# Fitting a Minibinder to a MarR Family Regulator

Our target was a transcriptional regulator of the MarR family, from Bacillota. The site was a largely helical stretch of its surface, and the binder was a minibinder of 93 residues.

Here is the target sequence: MQYYGHKISKTARVFSKKLNNVLSPMGLYSSQWGILMCLHYRSTLTQVQISNYLDVEAPTITRTLTRLEEMGWVIRAEGEDKRERYVSLSPQAQAKFPEWLDAAIQLEKAALRDIPEEDLATFNRILQKMNDNLNNLQLAESESEQDSAIS

And here is the starting binder: GPTLEEQIAVAERAMARMSPAERARYSAVLDEHVAHYRSGYFDTPEGRRERIRLALELGRIEFQGAAAQARSPEEEDEAFDRAIATFRMMRGR

Folding the sequences together gives this model.
């Protein structure tokens, strides 16, 4: 029996490292890429929305957005609700994004080389099922009293 | 690379899923893409960069329309996958 959690984690680290290599000549790191993708496709978002979409803790999002703002890639503005700060790509980031996405997609293509489309379709279904199983976990840790007899 | 006919076919399938307003915006970008493809502009360094920009915009319009109507995270993921496929097709890779 294989430990698939370890395999997933290792592959994710390899992907991130290679993405870093691809993006660093353009002045980006892989940790920033998720935010840039999110803002490109969803336009303007609050920090809470970004944190939720990426499943990343709020302090990490705040630090990353601060750096992206310092680099000129994101801008912050007040919306109609002044309690909400909205984040969007700067015009400079919008102009560069096609090249960033093209580079990231070339990495993806290289990683998937010689994998048949039917295998990729199966892999996608497996990933979805694993995500569903993990997201459907009962809150046993917070409700352990009720589940203590299960084994 | 994909033929212009293949690219147009992908675009037509995408537009079939769009509202009239989305289709109008998409069509305007597609017309520019087709014109540049036919003129040979995409064979120049500047034209290659412009091709990437146009391909991205086509995918973005497609995604935003589909995501606004998505009823689940799964439908949104499918919309994103289609948008990336459009980008790849129009980019010529």
């Amino acid at each position: 029996m294989q430990y698939y959690g370890h395999k997933i984690s290792k592959t994710a680290r390899v992907f991130s490292k290679k993405l870093n290599n691809v993006l660093s000549p353009m002045g980006l790191y892989s940790s920033q890429w998720g935010i840039l993708m999110c803002l490109h496709y969803r336009s303007t978002l609050t920090q809470v929305q970004i944190s939720n979409y990426l499943d990343v803790e709020a302090p990490t999002i705040t630090r990353t957005l601060t750096r992206l703002e310092e680099m000129g890639w994101v801008i912050r503005a007040e919306g109609e609700d002044k309690r909400e700060r909205y984040v969007s790509l700067s015009p400079q980031a919008q102009a560069k994004f096609p090249e960033w996405l093209d580079a990231a997609i070339q990495l993806e293509k290289a990683a998937l080389r010689d994998i048949p489309e039917e295998d990729l379709a199966t892999f996608n279904r497996i990933l979805q099922k694993m995500n569903d199983n993990l997201n459907n976990l009962q809150l046993a840790e917070s409700e352990s009293e009720q589940d203590s007899a299960i084994s | 690379g994909p033929t212009l006919e293949e690219q147009i076919a992908v675009a037509e399938r995408a537009m079939a899923r769009m509202s009239p307003a989305e289709r109008a915006r998409y069509s305007a970008v597609l017309d520019e893409h087709v014109a540049h493809y036919r003129s040979g502009y995409f064979d120049t360094p500047e034209g290659r960069r412009e091709r990437i920009r146009l391909a991205l915009e086509l995918g973005r319009i497609e995604f935003q329309g589909a995501a606004a109507q998505a009823r689940s995270p799964e439908e949104e993921d499918e919309a994103f996958d289609r948008a990336i496929a459009t980008f790849r097709m129009m980019r010529g890779r």

Every complex I describe was modeled, and every binding outcome was predicted from those models rather than measured.

Picture two main patches on the target. One held the helical residues M37, H40, Y41 and R42, with S43 in the adjoining loop. The other ran along a helix from P98 to K109, while Q128 and D132 lay farther down the chain. The binder met this surface mainly with its helices 3 and 4. Each design made one edit to the best binder so far, which I will call the reference, beginning with the starting sequence.

## The end of helix 4 and the patch around target R42

We begin near the end of binder helix 4. With R91V in place, the target was predicted to be engaged about as well as by the reference. The arginine had formed a salt bridge with target D102, which the short, uncharged valine only grazed. Binder E76 also stopped packing against target R42. The bridge to D102 apparently added little in this setting, and the reference stayed.

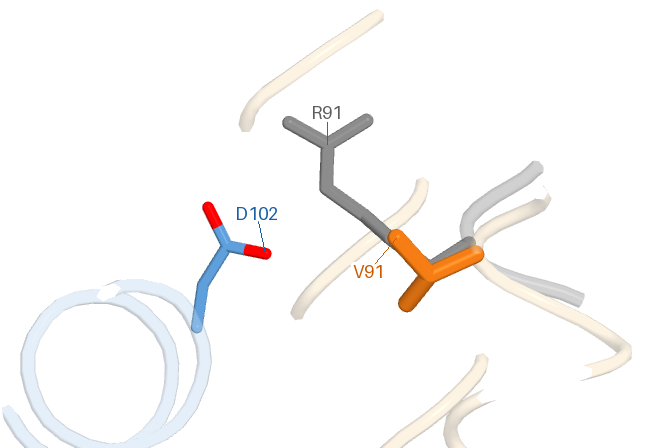
R91V beside target D102, with the old side chain in gray, the new one in orange and the target residue in blue. In every panel, a dashed line is a polar contact in that particular model; the text follows the consensus of the predictions, so the two can differ.

R60A, in binder helix 3: a probable large impairment of binding. The arginine had rested against target H40 and hydrogen bonded to both the H40 backbone and target S43. With alanine, the binder could not be placed reliably. A methyl group offers neither the reach nor the hydrogen bond donors of arginine, which plausibly explains the loss. R60 was retained.

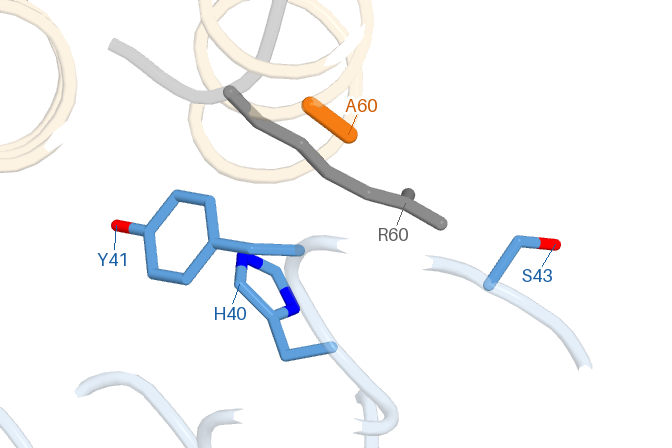
R60A with target residues H40, Y41 and S43.

Think of R91F, back on helix 4, as a roughly neutral edit for predicted binding. Phenylalanine lay against target D102 where arginine had paired with its charge, and the packing of binder E76 on target R42 again dropped out. An aromatic ring cannot make a salt bridge, so this too suggested that the starting binder could spare that one. The reference did not change.

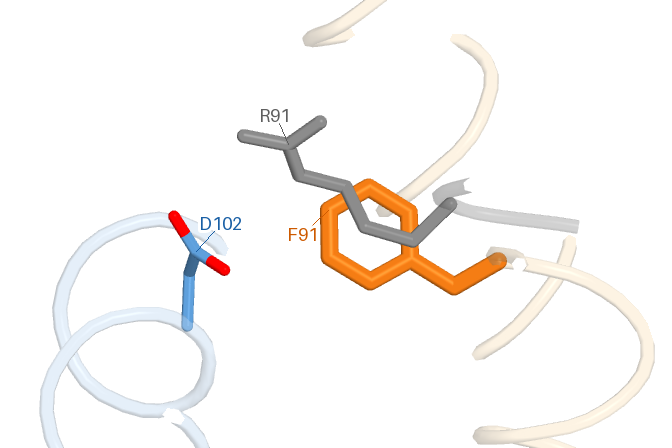
R91F next to target D102.

Following E76L, early in binder helix 4, predicted binding was sharply reduced. The glutamate had leaned on target R42 and formed a salt bridge with it, whereas the leucine design gave no trustworthy arrangement of the complex. Leucine has comparable bulk but no charge, so I would infer that the pairing with the arginine mattered. The edit was dropped.

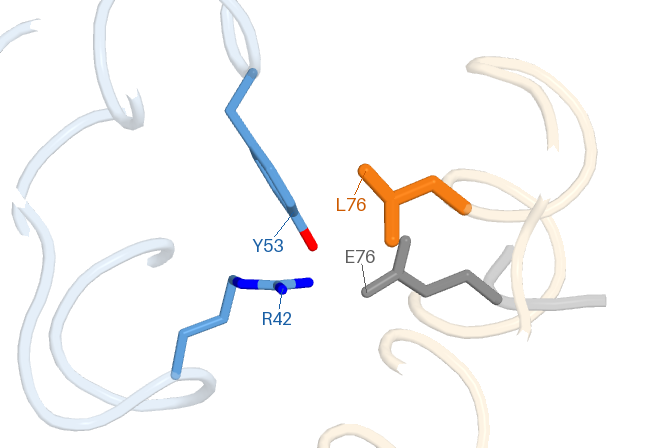
E76L with target R42 and Y53.

With E76V at that same position, modeled engagement of the target was far worse than for the reference. Valine removed the carboxylate that had met target R42, and the binder's placement was again uncertain. Valine is also a poorer helix former, but helix-friendly leucine had fared badly too, so the missing charge was the simpler shared explanation. The binder kept E76.

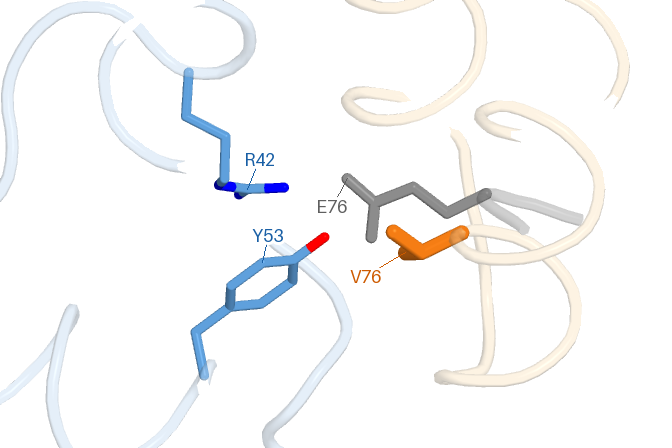
E76V, shown alongside target R42 and Y53.

R91E, a charge reversal on helix 4: probably a wash for predicted binding. The salt bridge to target D102 disappeared, and the glutamate found no lasting partner. Packing also lapsed between binder E76 and target R42, and between binder I84 and target I105. You might expect a penalty for putting an acid near an aspartate, but perhaps the side chain simply kept its distance. The starting binder remained the reference.

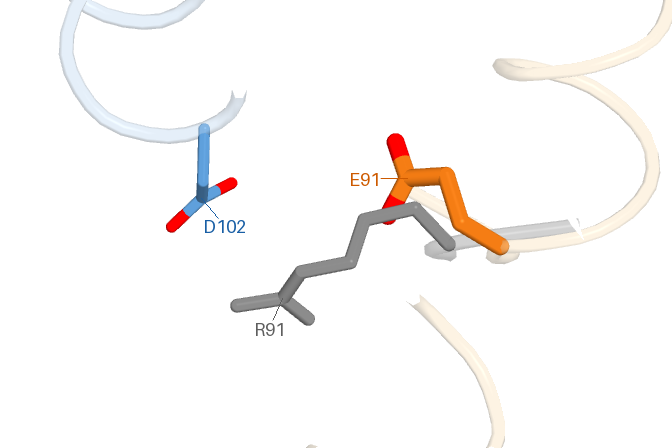
R91E in the neighborhood of target D102.

## Along the target helix from P98 to Q106

Think of I52L, in binder helix 3, as a large upgrade to predicted binding. Isoleucine had packed against target P98 and D102; leucine kept both and also reached target E99. These side chains are isomers, so the difference lay in shape. Leucine branches one carbon farther from the backbone, which may have spread it more snugly over the target helix, and it generally sits more comfortably in a helix itself. This design became the reference.

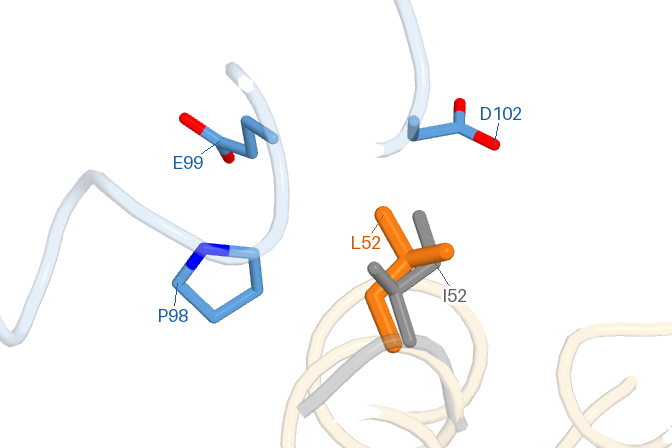
I52L with target P98, E99 and D102.

Following F87S, in binder helix 4, computed binding fell steeply. The phenyl ring had covered target L101, D102 and I105, while serine only brushed target Y41. The neighbors rearranged: binder L56 picked up target L101, and binder I84 traded L101 for Y41. Binder L52 lost target E99, and binder R88 lost target I105. A small polar group presumably could not replace the ring's broad nonpolar surface, and F87 stayed.

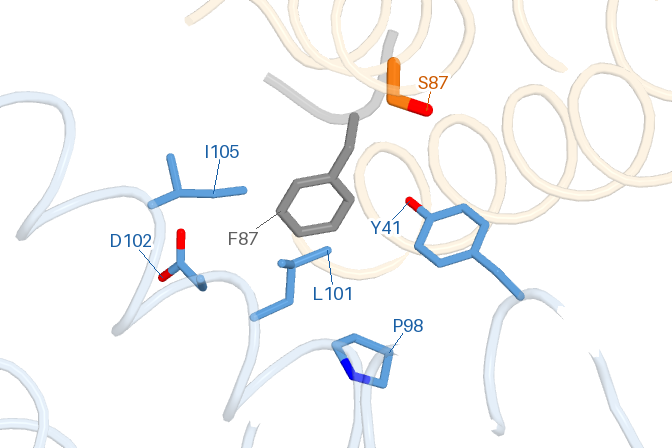
F87S among target Y41, P98, L101, D102 and I105.

With I84F in place, one turn earlier on helix 4, the target was predicted to be engaged less well than by the reference. Both side chains lay against target L101 and I105, so the differences appeared around them. Binder F87 lost target D102, binder L52 lost target E99, and binder R88 left target I105 for a salt bridge with target E108. The larger ring may have disturbed its neighbors by more than that bridge repaid. It was not kept.

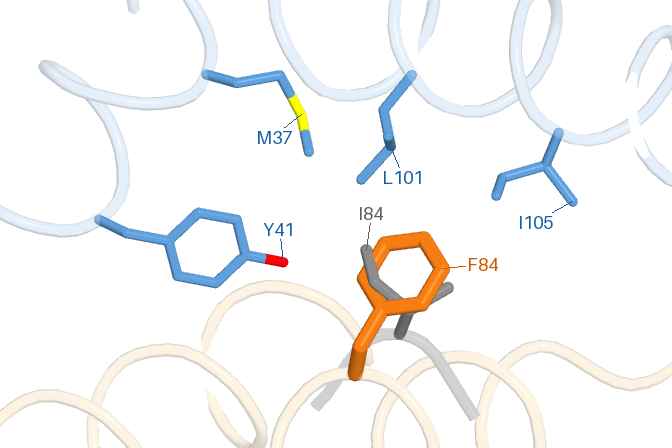
I84F with target M37, Y41, L101 and I105.

R91L, near the end of helix 4: a probable impairment of binding. In the reference carrying L52, the arginine bridged to target D102, but it also lay against target I105 and hydrogen bonded to target Q106. Leucine managed only a glancing touch on D102, and binder L52 lost target E99. Why had earlier edits here been neutral? Possibly the arginine now had more to lose, although leucine was never tried in the starting binder. R91 remained.

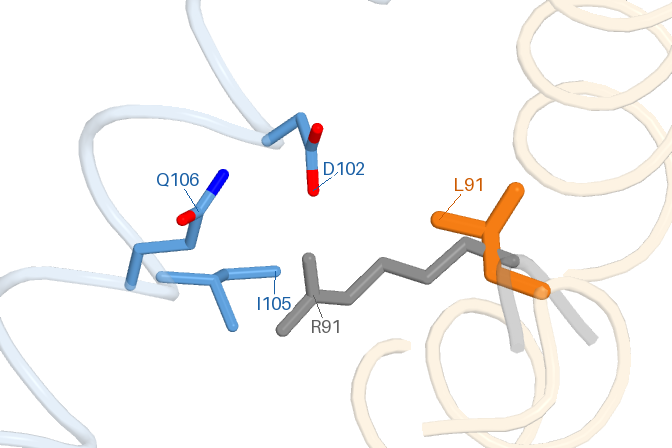
R91L beside target D102, I105 and Q106.

## Helices 3 and 4 across the two patches

Think of F63E, in binder helix 3, as a severe downgrade to predicted binding. Phenylalanine had nestled against target Y41 and R42, and the glutamate design yielded no dependable bound structure. An acid near an arginine can sound attractive, but tyrosine and arginine both offer flat faces to an aromatic ring. Losing that fit was the likely cost, and the edit was set aside.

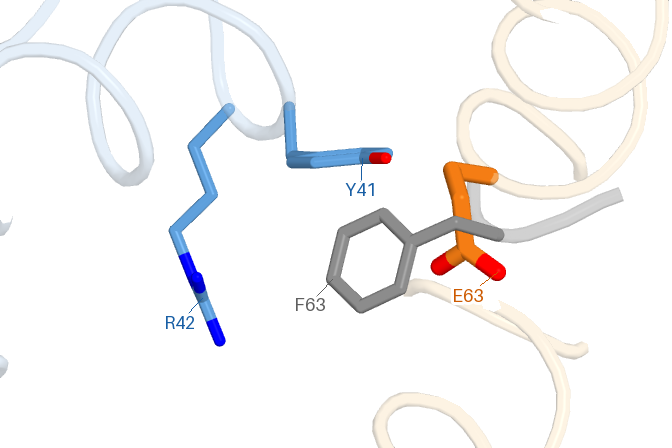
F63E overlaid on the earlier design's pose, with target Y41 and R42.

Following F87K, on helix 4, modeled binding was greatly reduced. The ring's contacts with target L101, D102 and I105 gave way to a complex too uncertain to read. Lysine could in principle have paired with D102, but the target's leucine and isoleucine probably suited a broad hydrophobic partner better than a flexible, charged one. The reference kept its phenylalanine.

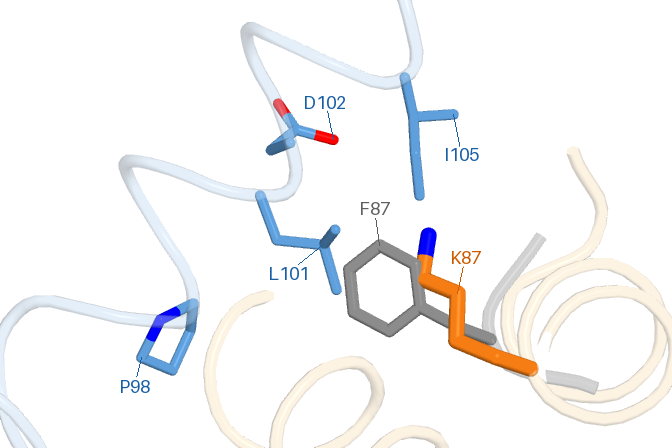
F87K with target P98, L101, D102 and I105.

With L52V in helix 3, the target was expected to be engaged far less well than by the reference. Leucine had spanned target P98, E99 and D102, whereas valine reached only P98. Valine branches close to the backbone, like isoleucine, and is a carbon smaller. Taken together, the three residues suggested that this position rewarded reach along the target helix. L52 was carried on.

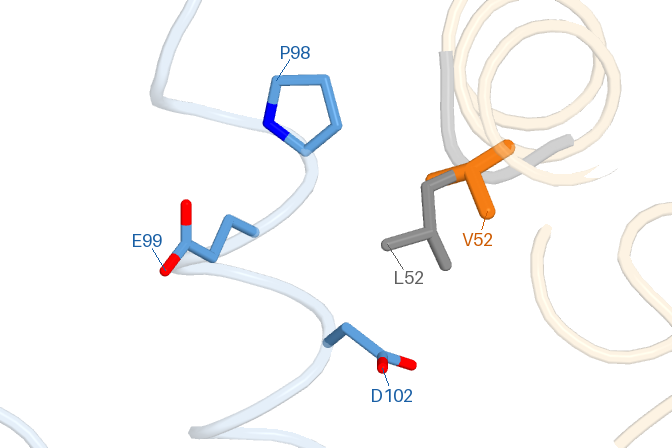
L52V facing target P98, E99 and D102.

P73S, at the start of binder helix 4: a probable wash for binding. Neither proline nor serine held a persistent contact with the target. Both are common at the beginning of a helix, so the exchange plausibly left the fold and the interface much as they were. The reference was unchanged.

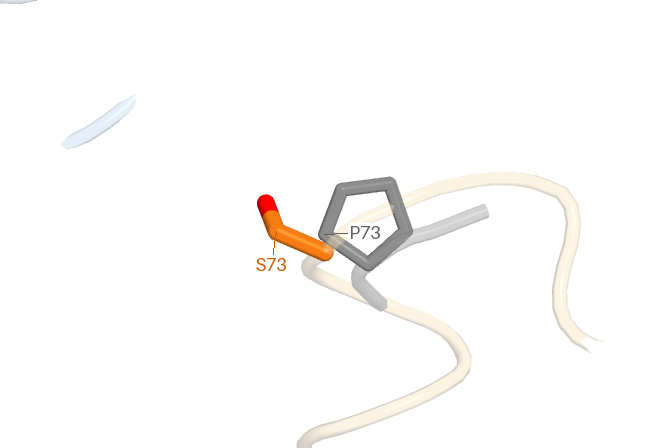
P73S on the binder, with no target residue near enough to be drawn.

Think of L56A, one turn beyond binder L52, as an upgrade to predicted binding. Leucine had touched target H40, F97 and P98, and alanine kept only P98. Elsewhere, binder R91 gained packing against target Q106, while binder I84 lost target L101. These contacts do not readily explain a gain. Perhaps the small, helix-favoring alanine let the surfaces settle together more easily. This design, carrying I52L+L56A, became the reference.

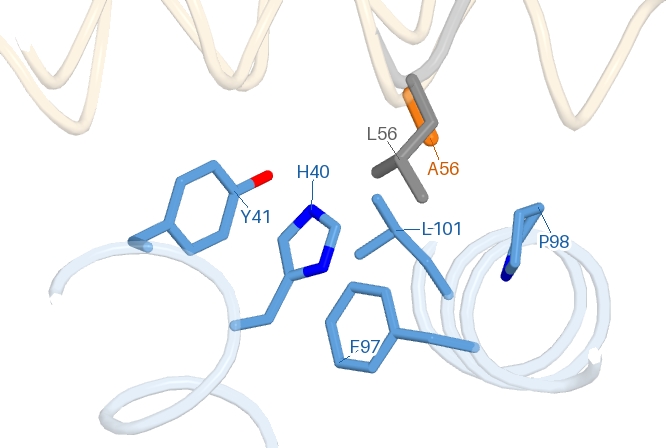
L56A among target H40, Y41, F97, P98 and L101.

## The face of helix 4 toward target Y41 and I105

Following A83M, in the middle of binder helix 4, predicted binding dropped a long way. Alanine had scarcely met target Y41, and methionine packed against it. But binder F80 lost its own contact with that tyrosine, and binder R91 lost both its packing on target I105 and its hydrogen bond to target Q106. The longer side chain seemed to win its place at the expense of others, and A83 stayed.

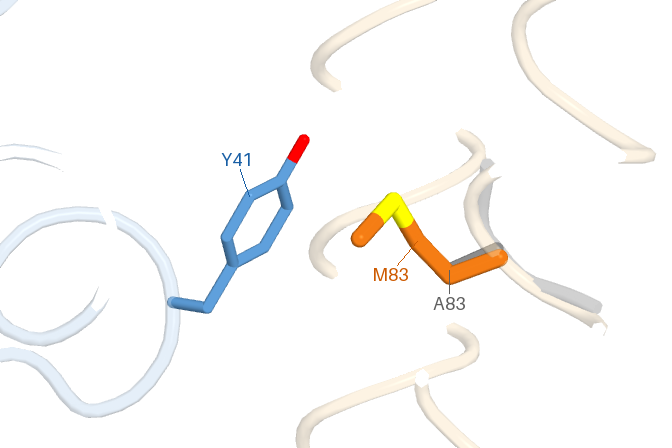
A83M next to target Y41.

With R88Y in place, farther along helix 4, computed engagement of the target about matched the reference. Tyrosine preserved the arginine's contact with target I105 and added packing and a hydrogen bond to target K109. Meanwhile, binder R91 let go of target I105 and Q106. The gains and losses may have canceled, and the edit was not carried forward.

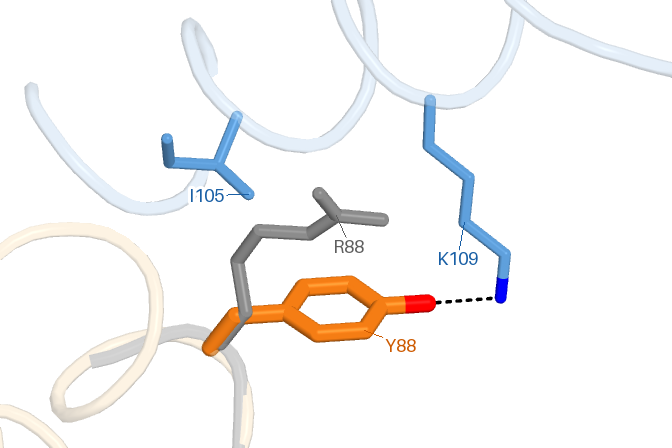
R88Y with target I105 and K109.

F87E, at the neighboring binder position: a probable impairment of binding. Glutamate gave up the ring's packing on target L101, D102 and I105 and hydrogen bonded to target Y41 instead. Binder R91 gained packing against target D102 but lost hold of target Q106. The new hydrogen bond may have offered partial compensation, yet, as with serine and lysine, a polar side chain seemed a poor substitute for the ring. The reference stood.

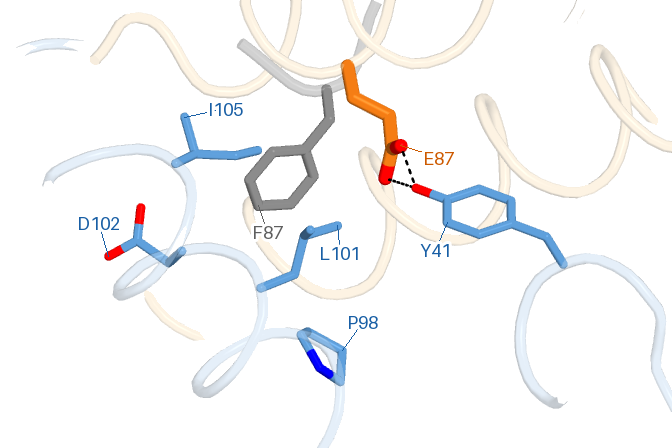
F87E surrounded by target Y41, P98, L101, D102 and I105.

## The interface as a whole

The best design overall carried I52L+L56A. It was predicted to bind far better than the starting binder, and its interface was modeled with confidence.

Here is its sequence: GPTLEEQIAVAERAMARMSPAERARYSAVLDEHVAHYRSGYFDTPEGRRERLRLAAELGRIEFQGAAAQARSPEEEDEAFDRAIATFRMMRGR

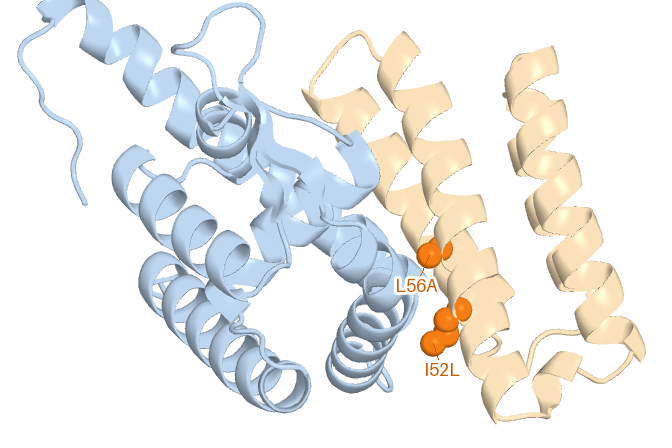
The whole final complex, with the target in pale blue, the binder in pale orange and the side chains of I52L+L56A as orange spheres.

So what did this target want from a binder? Around target H40 to S43, the predictions favored a long hydrogen bond donor at binder position 60, an aromatic ring at 63, and an acid at 76 to pair with target R42. Binder Q64 and F80 also contacted this patch, although neither was edited.

Along the target helix from P98, they favored leucine at binder position 52 over isoleucine or valine, and a large hydrophobic ring at 87 against target L101 and I105. Arginine at binder position 91 looked worth keeping once it reached target I105 and Q106 as well as D102. Binder positions 73 and 88 each tolerated the one alternative tried.

The predictions argued against stripping the charged side chains from binder positions 60 and 76, and against putting polar residues in place of the rings at 63 and 87. They also argued against extra bulk between those anchors: on the binder, they preferred alanine to leucine at 56, alanine to methionine at 83, and isoleucine to phenylalanine at 84.